A nanobody against an Arcicella response regulator

A lone aspartate stood out at this site, the only acidic residue on a surface made mostly of hydrophobic and basic side chains. It belonged to the target, a DNA-binding LytR/AlgR family response regulator from Arcicella, possibly represented here by a single domain.

Target sequence: MIPQHIFQIQFKLGKRATFFANEIIFFEGEINYTRIHFAMGKTRLISKTLSNVEERVNTDCFLRINRKYLVNQKFISKVGRKSIVLLDGRILPISRRKRFVVS

Starting nanobody: QVQLVESGGGVVQPGRSLRLSCAASGFSVSIWRLGWYRQAPGKQRELVARIDPVGDETNYADSVKGRFTISRDNSKNTMYLQMNSLKPEDTAVYYCAAANIFSRPGEYRHWGQGTQVTVSS

A model of the two together, with the target as the first chain:
């Protein structure tokens, strides 16, 4: 089976690290930094904005639900009107601009 | 990779039923907006039915309301279109489509190859 997505994220210290999409639950923006939330429970801070990370990931795999969160769709258990629920029970808000629009 | 594969098309007499299937991979049908579109020869592609992940809200083209039902089965990662009381004007190639609900409104980026439905006596 071919992995769904492979991408590289360059860290603040100049290191290059490669992650598989299934290792990451979500990215959390923190002003000029992004916190990576891993499936195994640890986090890591990188010196990239959330928008920069968004440009480097597969946007069918990682969904931008607001200014703060970029979420791996495989870890979403439910989508509500104002929030999503992760497989681990965490609830993240959806911004007004990202809510459903009939077309 | 997102993939959508339609099946279930065929030739049927007016008044009969067909059930189309759209098998999805690379995403969960429970969290994306899904739709069926159709295109008859020489005509523009048109929306037939849409299902949203929140509340399972559905929308139908006026021409199919009451006859067609869109649904999904999360365990099989598959969307369906139940087409009852088929009419000759339903003849078209039917496409399933998927959109990330957090992308631009109304923008379906992923399409199946289409399945032919022909309703004739």
């Amino acid at each position: 089976m071919i992995p769904q997505h492979i991408f590289q994220i360059q860290f603040k210290l100049g290191k290059r690290a490669t992650f598989f999409a299934n290792e990451i639950i979500f990215f959390e923006g923190e002003i000029n930094y992004t916190r990576i939330h891993f499936a195994m429970g640890k986090t890591r801070l990188i010196s990239k904005t959330l928008s920069n990370v968004e440009e480097r990931v597969n946007t069918d795999c990682f969904l931008r639900i607001n200014r703060k969160y970029l979420v791996n769709q495989k870890f979403i258990s439910k989508v509500g009107r104002k929030s999503i629920v992760l497989l681990d029970g965490r609830i993240l808000p959806i911004s007004r601009r990202k809510r459903f629009v009939v077309s | 990779q997102v993939q959508l594969v339609e099946s279930g098309g065929g030739v049927v007499q007016p008044g009969r039923s067909l059930r189309l299937s759209c098998a999805a991979s690379g995403f969960s049908v429970s969290i994306w907006r899904l739709g069926w579109y159709r295109q008859a020869p020489g005509k523009q592609r048109e929306l037939v039915a849409r299902i949203d992940p929140v509340g399972d809200e559905t929308n139908y083209a006026d021409s199919v309301k009451g006859r067609f039902t869109i649904s999904r089965d999360n365990s099989k990662n598959t969307m369906y279109l139940q087409m009852n009381s088929l009419k000759p004007e339903d003849t078209a190639v039917y496409y399933c489509a998927a959109a990330n609900i957090f992308s631009r409104p109304g923008e379906y980026r992923h399409w199946g190859q289409g399945t032919q439905v022909t309703v004739s006596s």

All structures and outcomes came from computation, so each change in binding was a prediction and never a measurement. Numbering ran sequentially along each chain, without an antibody scheme. Each mutant was built on and compared with the reference, meaning the best design up to that point.

Mutant 1. N100H and F102L changed CDR3 of the starting nanobody. N100 had hydrogen-bonded to the backbone of target T59, while F102 had rested against target L63, I65, I94 and K98, with a backbone hydrogen bond to K98. The predicted effect was negative. No reliable complex emerged, leaving the new contacts unknown. Leucine may have covered the hydrophobic patch less fully than phenylalanine, although the histidine could also have contributed.

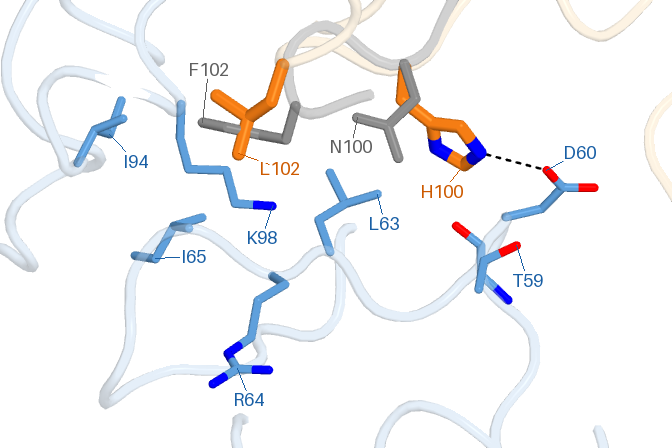
F102L and N100H near target T59, L63, I65, I94 and K98, with old side chains gray, new ones orange and target residues blue. Throughout, dashed lines are the polar contacts of just the one model drawn; the description keeps to bonds found in a majority of the models.

Mutant 2. F27L in CDR1 was paired with V54D in CDR2. F27 had only grazed target Q73, and V54 had lain against target V79, G80, R81 and F100. The pair had a positive predicted effect and became the reference. L27 remained peripheral, whereas D54 kept contact with G80 and R81, forming a salt bridge to the arginine and a hydrogen bond to its backbone. Binder P53 also reached target V79. Charge pairing with this loop was the likeliest explanation, though neither replacement was tested alone.

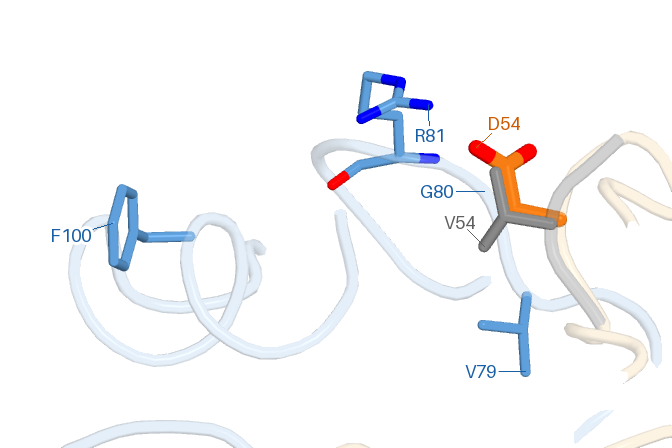
V54D beside target V79, G80, R81 and F100.

Mutant 3. S28D and I31T both fell in CDR1, where S28 had made a backbone hydrogen bond to target Q73 and I31 had touched target Q73, I76 and V79. The predicted effect was strongly negative, and the nanobody could not be placed with confidence. Threonine may have been too polar for I76 and V79, or the added charge may have disturbed the loop beside Q73.

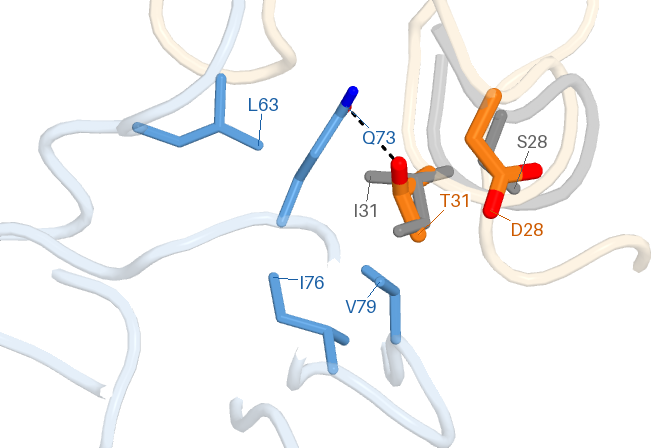
I31T and S28D with target L63, Q73, I76 and V79.

Mutant 4. I31L reshaped the side chain facing target Q73, I76 and V79, and N100D put a charge where the reference only brushed target T59 and L63. Together they had a large negative predicted effect, with no dependable binding geometry. Leucine is about as hydrophobic as isoleucine but branches farther from the backbone, so any harm at position 31 probably came from shape. The new aspartate might also have been repelled by target D60.

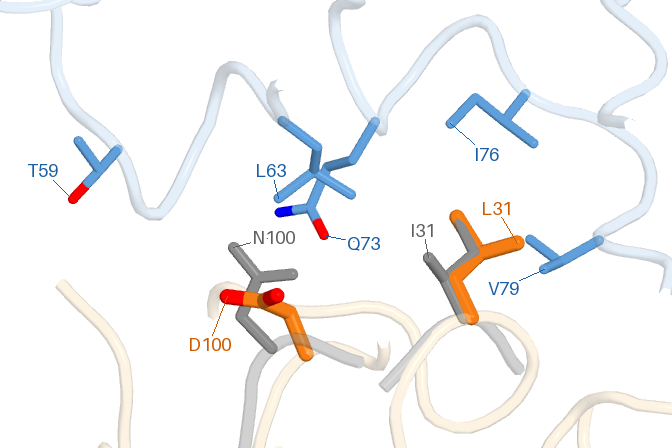
I31L and N100D with target T59, L63, Q73, I76 and V79.

Mutant 5. D54V restored the original CDR2 valine, alongside I101M in CDR3. D54 had touched target G80 and paired with target R81, while I101 had scarcely reached target V79 and K98. The predicted effect came out negative. The nanobody shifted, setting V54 against target V79, G80, R81 and V102, and M101 against V79 and V102. Binder N100 gained target L63, but binder P53 left V79. The added nonpolar contact apparently did not repay the lost salt bridge and hydrogen bond.

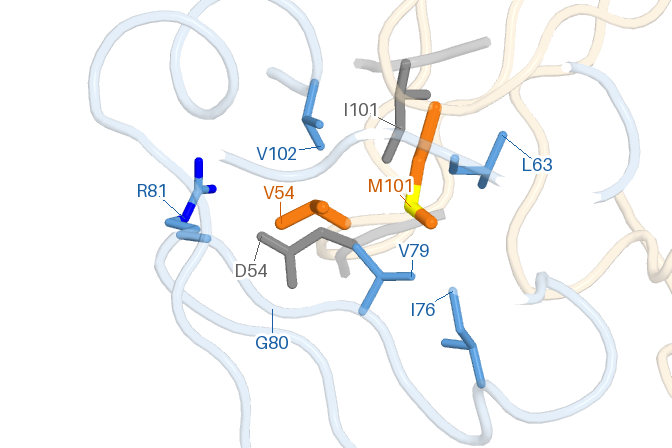
D54V and I101M with target V79, G80, R81 and V102.

Mutant 6. N100V and H110Y altered CDR3. N100 had lightly touched target T59 and L63, and H110 had leaned on target D60 and hydrogen-bonded to it. For this pair the predicted effect was negative. Y110 kept both interactions with D60, and V100 only skimmed L63. However, the nanobody moved: its P105 gained target F100, while its W32 lost D60 and its F102 lost L63. The cost may therefore have arisen away from the replaced residues.

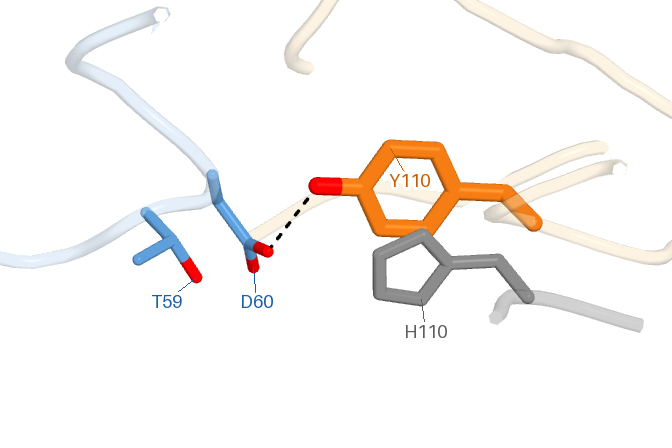
H110Y beside target T59 and D60.

Mutant 7. L27T and I31W replaced a CDR1 residue at the fringe of target Q73 and another seated against target Q73, I76 and V79. A strongly negative predicted effect followed, without a trustworthy model of the complex. Tryptophan was plausibly too bulky for the space at position 31, though threonine at 27 might also have weakened the loop's own packing.

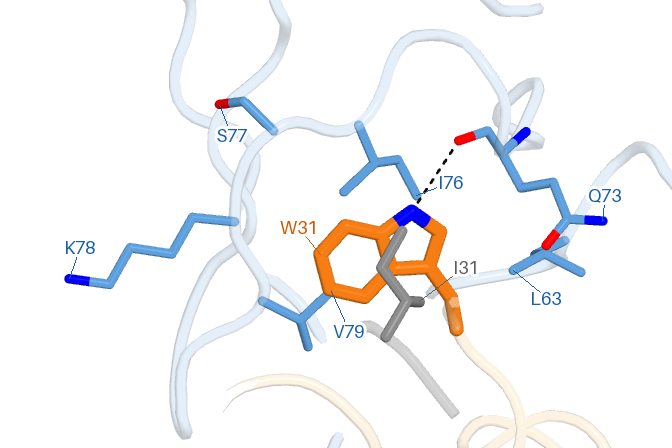
I31W among target L63, Q73, I76 and V79.

Mutant 8. R33L in CDR1 accompanied F102Y in CDR3. R33 had hydrogen-bonded to the backbone of target V101. F102 had covered target L63, I65 and I94 and made a backbone hydrogen bond to target K98. The predicted effect was negative by a wide margin, and the binding orientation was uncertain. Either replacement could have been responsible, since leucine's side chain cannot hydrogen-bond and tyrosine's hydroxyl is costly to bury among nonpolar groups.

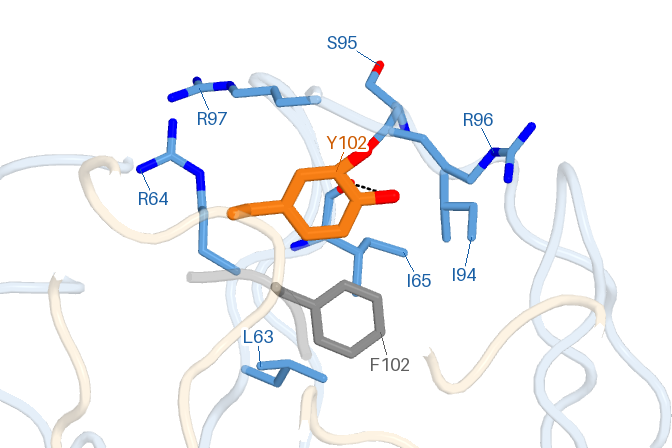
F102Y with target L63, I65, I94 and R97.

Mutant 9. D52T in CDR2 and S103L in CDR3 replaced residues that had no consistent contact with the target. Their predicted effect was strongly negative, and no credible complex was obtained. The contacts did not explain this result, although a role in shaping the loops was possible.

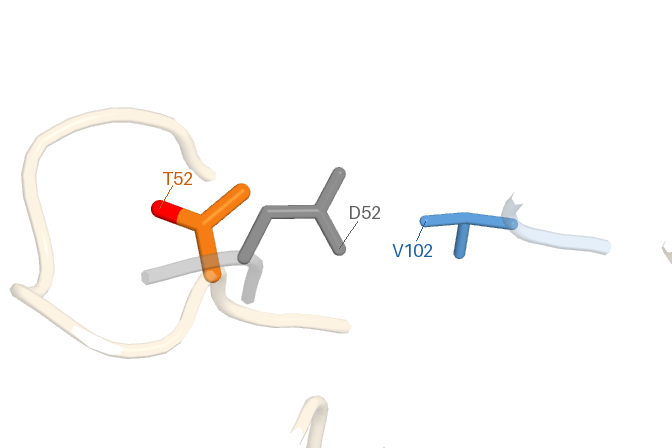
D52T near target V102.

Mutant 10. I31L was combined with D52Y. I31 had contacted target Q73, I76 and V79, whereas D52 had lacked a steady partner. The mutant showed a large negative predicted effect and could not be positioned reliably. Both mutants carrying L31 had now fared badly, as had both that removed D52, so either the altered branching or the loss of the aspartate could have mattered.

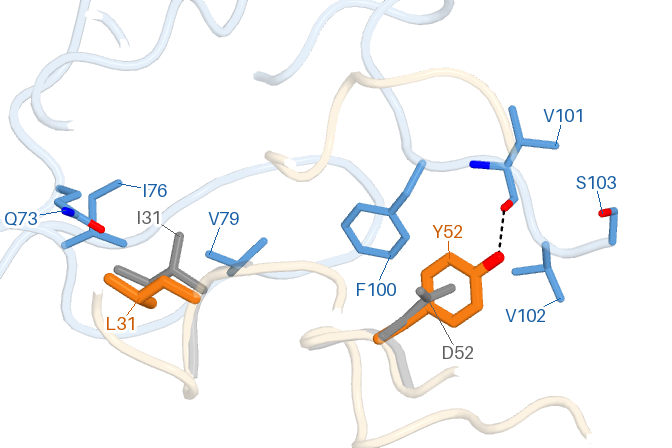
I31L and D52Y with target Q73, I76, V79, F100 and V102.

Mutant 11. D54L replaced the binder's partner for target G80 and R81, and I101R replaced a residue in marginal contact with target V79 and K98. The predicted effect was sharply negative, with no arrangement certain enough to interpret. Removing an acid and adding a base probably suited this arginine- and lysine-bearing surface poorly, consistent with the setback when valine replaced D54.

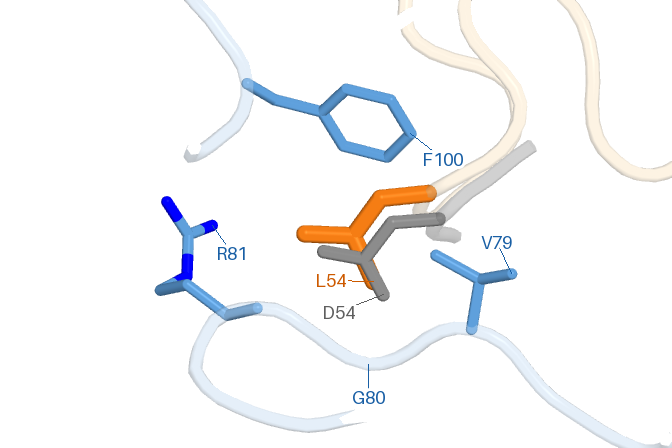
D54L beside target V79, G80, R81 and F100.

Mutant 12. L27D and F102W were made together. L27 had just reached target Q73, and F102 had sat on target L63, I65 and I94, with its backbone hydrogen bond to target K98. The predicted effect proved strongly negative, and the new contacts could not be established. Alongside the leucine and tyrosine results, this suggested a patch closely matched to phenylalanine, although a charge at position 27 could separately have unsettled CDR1.

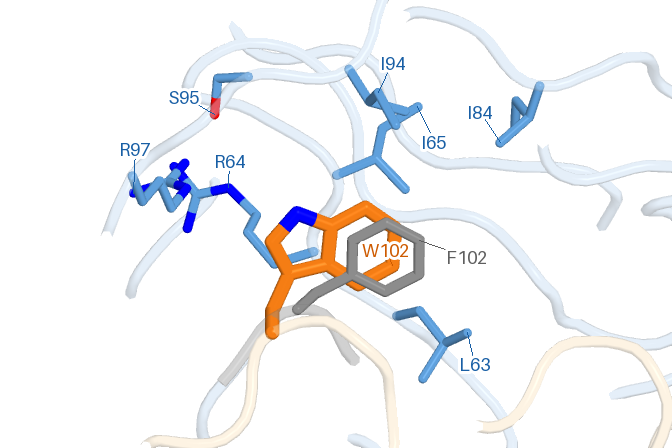
F102W with target L63, I65, I84 and I94.

Mutant 13. E57Y in CDR2 and I101F in CDR3 introduced two aromatic rings. E57 had formed a salt bridge with target R81, and I101 had grazed target V79 and K98. The predicted effect was positive, making this mutant the reference. Y57 lay against target R99, and binder F101 and F102 both engaged V79. Binder D54 traded its salt bridge with R81 for one with R99, which binder D52 also joined. The gain may have come from fuller coverage of V79, the regrouping around R99, or both.

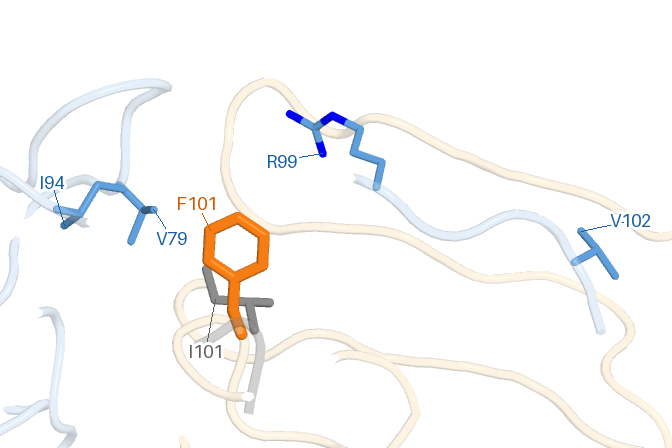
I101F with target V79, I94, R99 and V102.

Mutant 14. F102M and Y108G changed CDR3. In the reference, F102 had contacted target L63, I65, V79, I84 and I94, with a backbone hydrogen bond to target R97, while Y108 had made no lasting contact. The result was a large negative predicted effect. In a shifted complex, M102 touched target R64, I65, I94 and K98. Binder N100 and F101 moved onto L63, and F101 also reached I65. Binder S28, D52 and D54 lost their respective links to target Q73, R99 and G80. Flexible methionine perhaps anchored the loop less well than a ring, and glycine may have loosened it further.

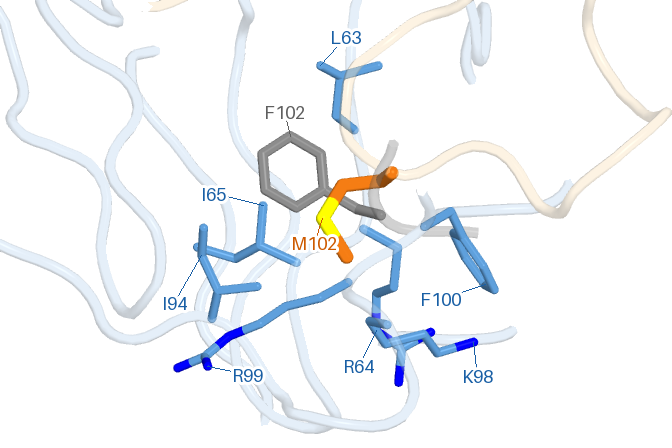
F102M with target L63, R64, I65, I94 and K98.

Mutant 15. W32Y in CDR1 came with P53S in CDR2. W32 had spanned target D60 and L63 and hydrogen-bonded to target Q73, and P53 had rested on target V79. Their joint predicted effect was strongly negative, leaving no convincing placement. Tyrosine may have been unable to bridge the same residues as tryptophan, while serine would have given up proline's rigidity and nonpolar surface.

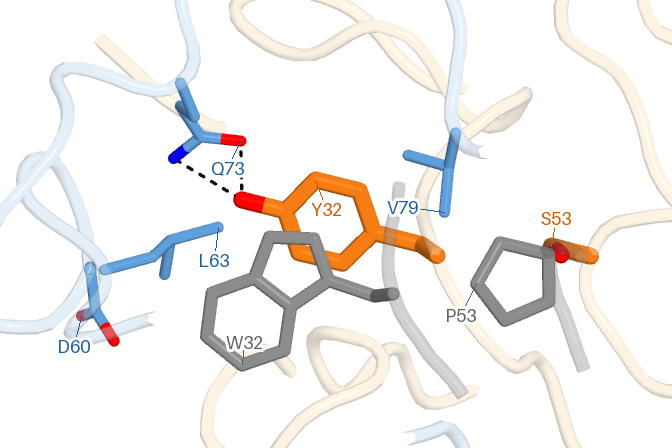
W32Y and P53S with target D60, L63, Q73 and V79.

Mutant 16. I31V shortened a CDR1 side chain that had touched target I76 and V79, and G55E added an acid where CDR2 had only brushed V79. The predicted effect was positive, and both replacements entered the reference. V31 retained I76 alone, E55 still hardly met V79, and binder D52 lost its salt bridge to target R99. These contacts did not explain the gain. Valine may have fitted because, unlike threonine, leucine or tryptophan, it is both nonpolar and beta-branched, and glutamate may have complemented the site's positive charge from a distance.

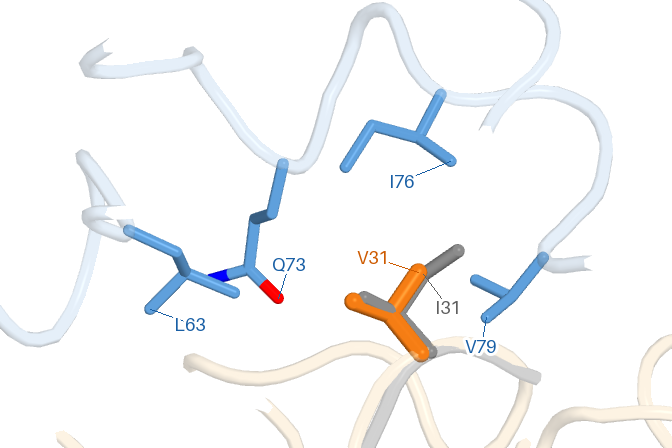
I31V with target L63, Q73, I76 and V79.

Mutant 17. V31I and W32Y changed adjacent CDR1 residues. V31 had touched target I76, while W32 had lain across target D60 and L63 with a hydrogen bond to target Q73. The predicted effect was large and negative. I31 contacted target Q73, I76 and V79, and Y32 kept L63 but hydrogen-bonded to the backbone of D60 instead of to Q73. Binder D54 and E55 met target R81, D54 added a backbone hydrogen bond to target R99, and binder R109 lost its bond to the backbone of target T59. Because isoleucine had served in earlier references and both Y32 mutants fared badly, loss of tryptophan was the likelier cause, though it was never isolated.

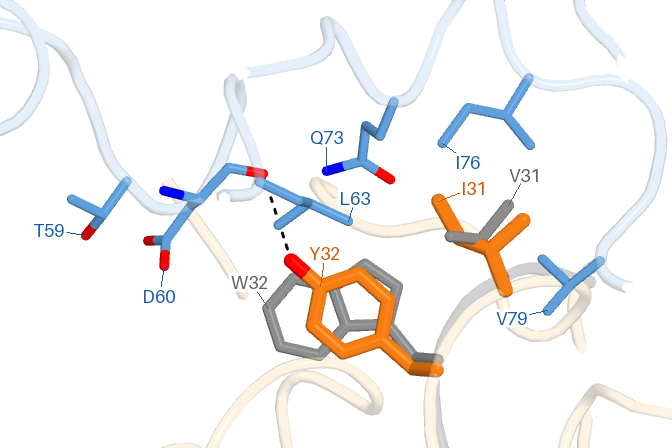
V31I and W32Y with target D60, L63, Q73, I76 and V79.

The best design overall was mutant 16, which carried F27L, I31V, V54D, G55E, E57Y and I101F. Relative to the start, their combined predicted effect was strongly positive, and the interface was modelled with moderate confidence.

Final nanobody: QVQLVESGGGVVQPGRSLRLSCAASGLSVSVWRLGWYRQAPGKQRELVARIDPDEDYTNYADSVKGRFTISRDNSKNTMYLQMNSLKPEDTAVYYCAAANFFSRPGEYRHWGQGTQVTVSS

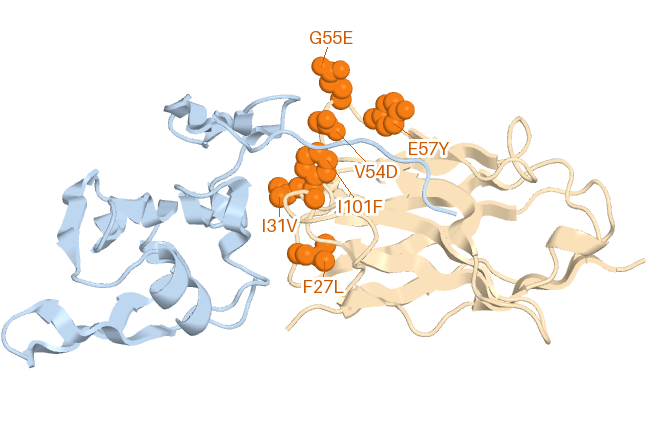
The whole final complex, with the target pale blue, the binder pale orange and side chains that differ from the start as orange spheres.

Replacements always came in pairs, so preferences at single positions remained inferences. The predictions favored a hydrophobic center, with binder F102 on target L63, I65, V79, I84 and I94, supported by binder F101 and P53 at V79. In CDR1 they favored a compact, nonpolar, beta-branched residue at 31 against target I76, and tryptophan at 32 linking target D60, L63 and Q73. In CDR2 they favored aspartate at 54 within reach of a target arginine, together with tyrosine at 57 against target R99. Binder R109 and H110 engaged the lone acid, target D60, while binder S28 and R50 made hydrogen bonds to target Q73 and the backbone of target F100, respectively.

The predictions argued against leucine, methionine, tyrosine or tryptophan at binder position 102, threonine, leucine or tryptophan at 31, tyrosine at 32, an aliphatic residue at 54 and arginine at 101. They also suggested caution with binder D52, S103 and Y108, since mutants replacing them fared badly even when those residues had no steady contact with the target.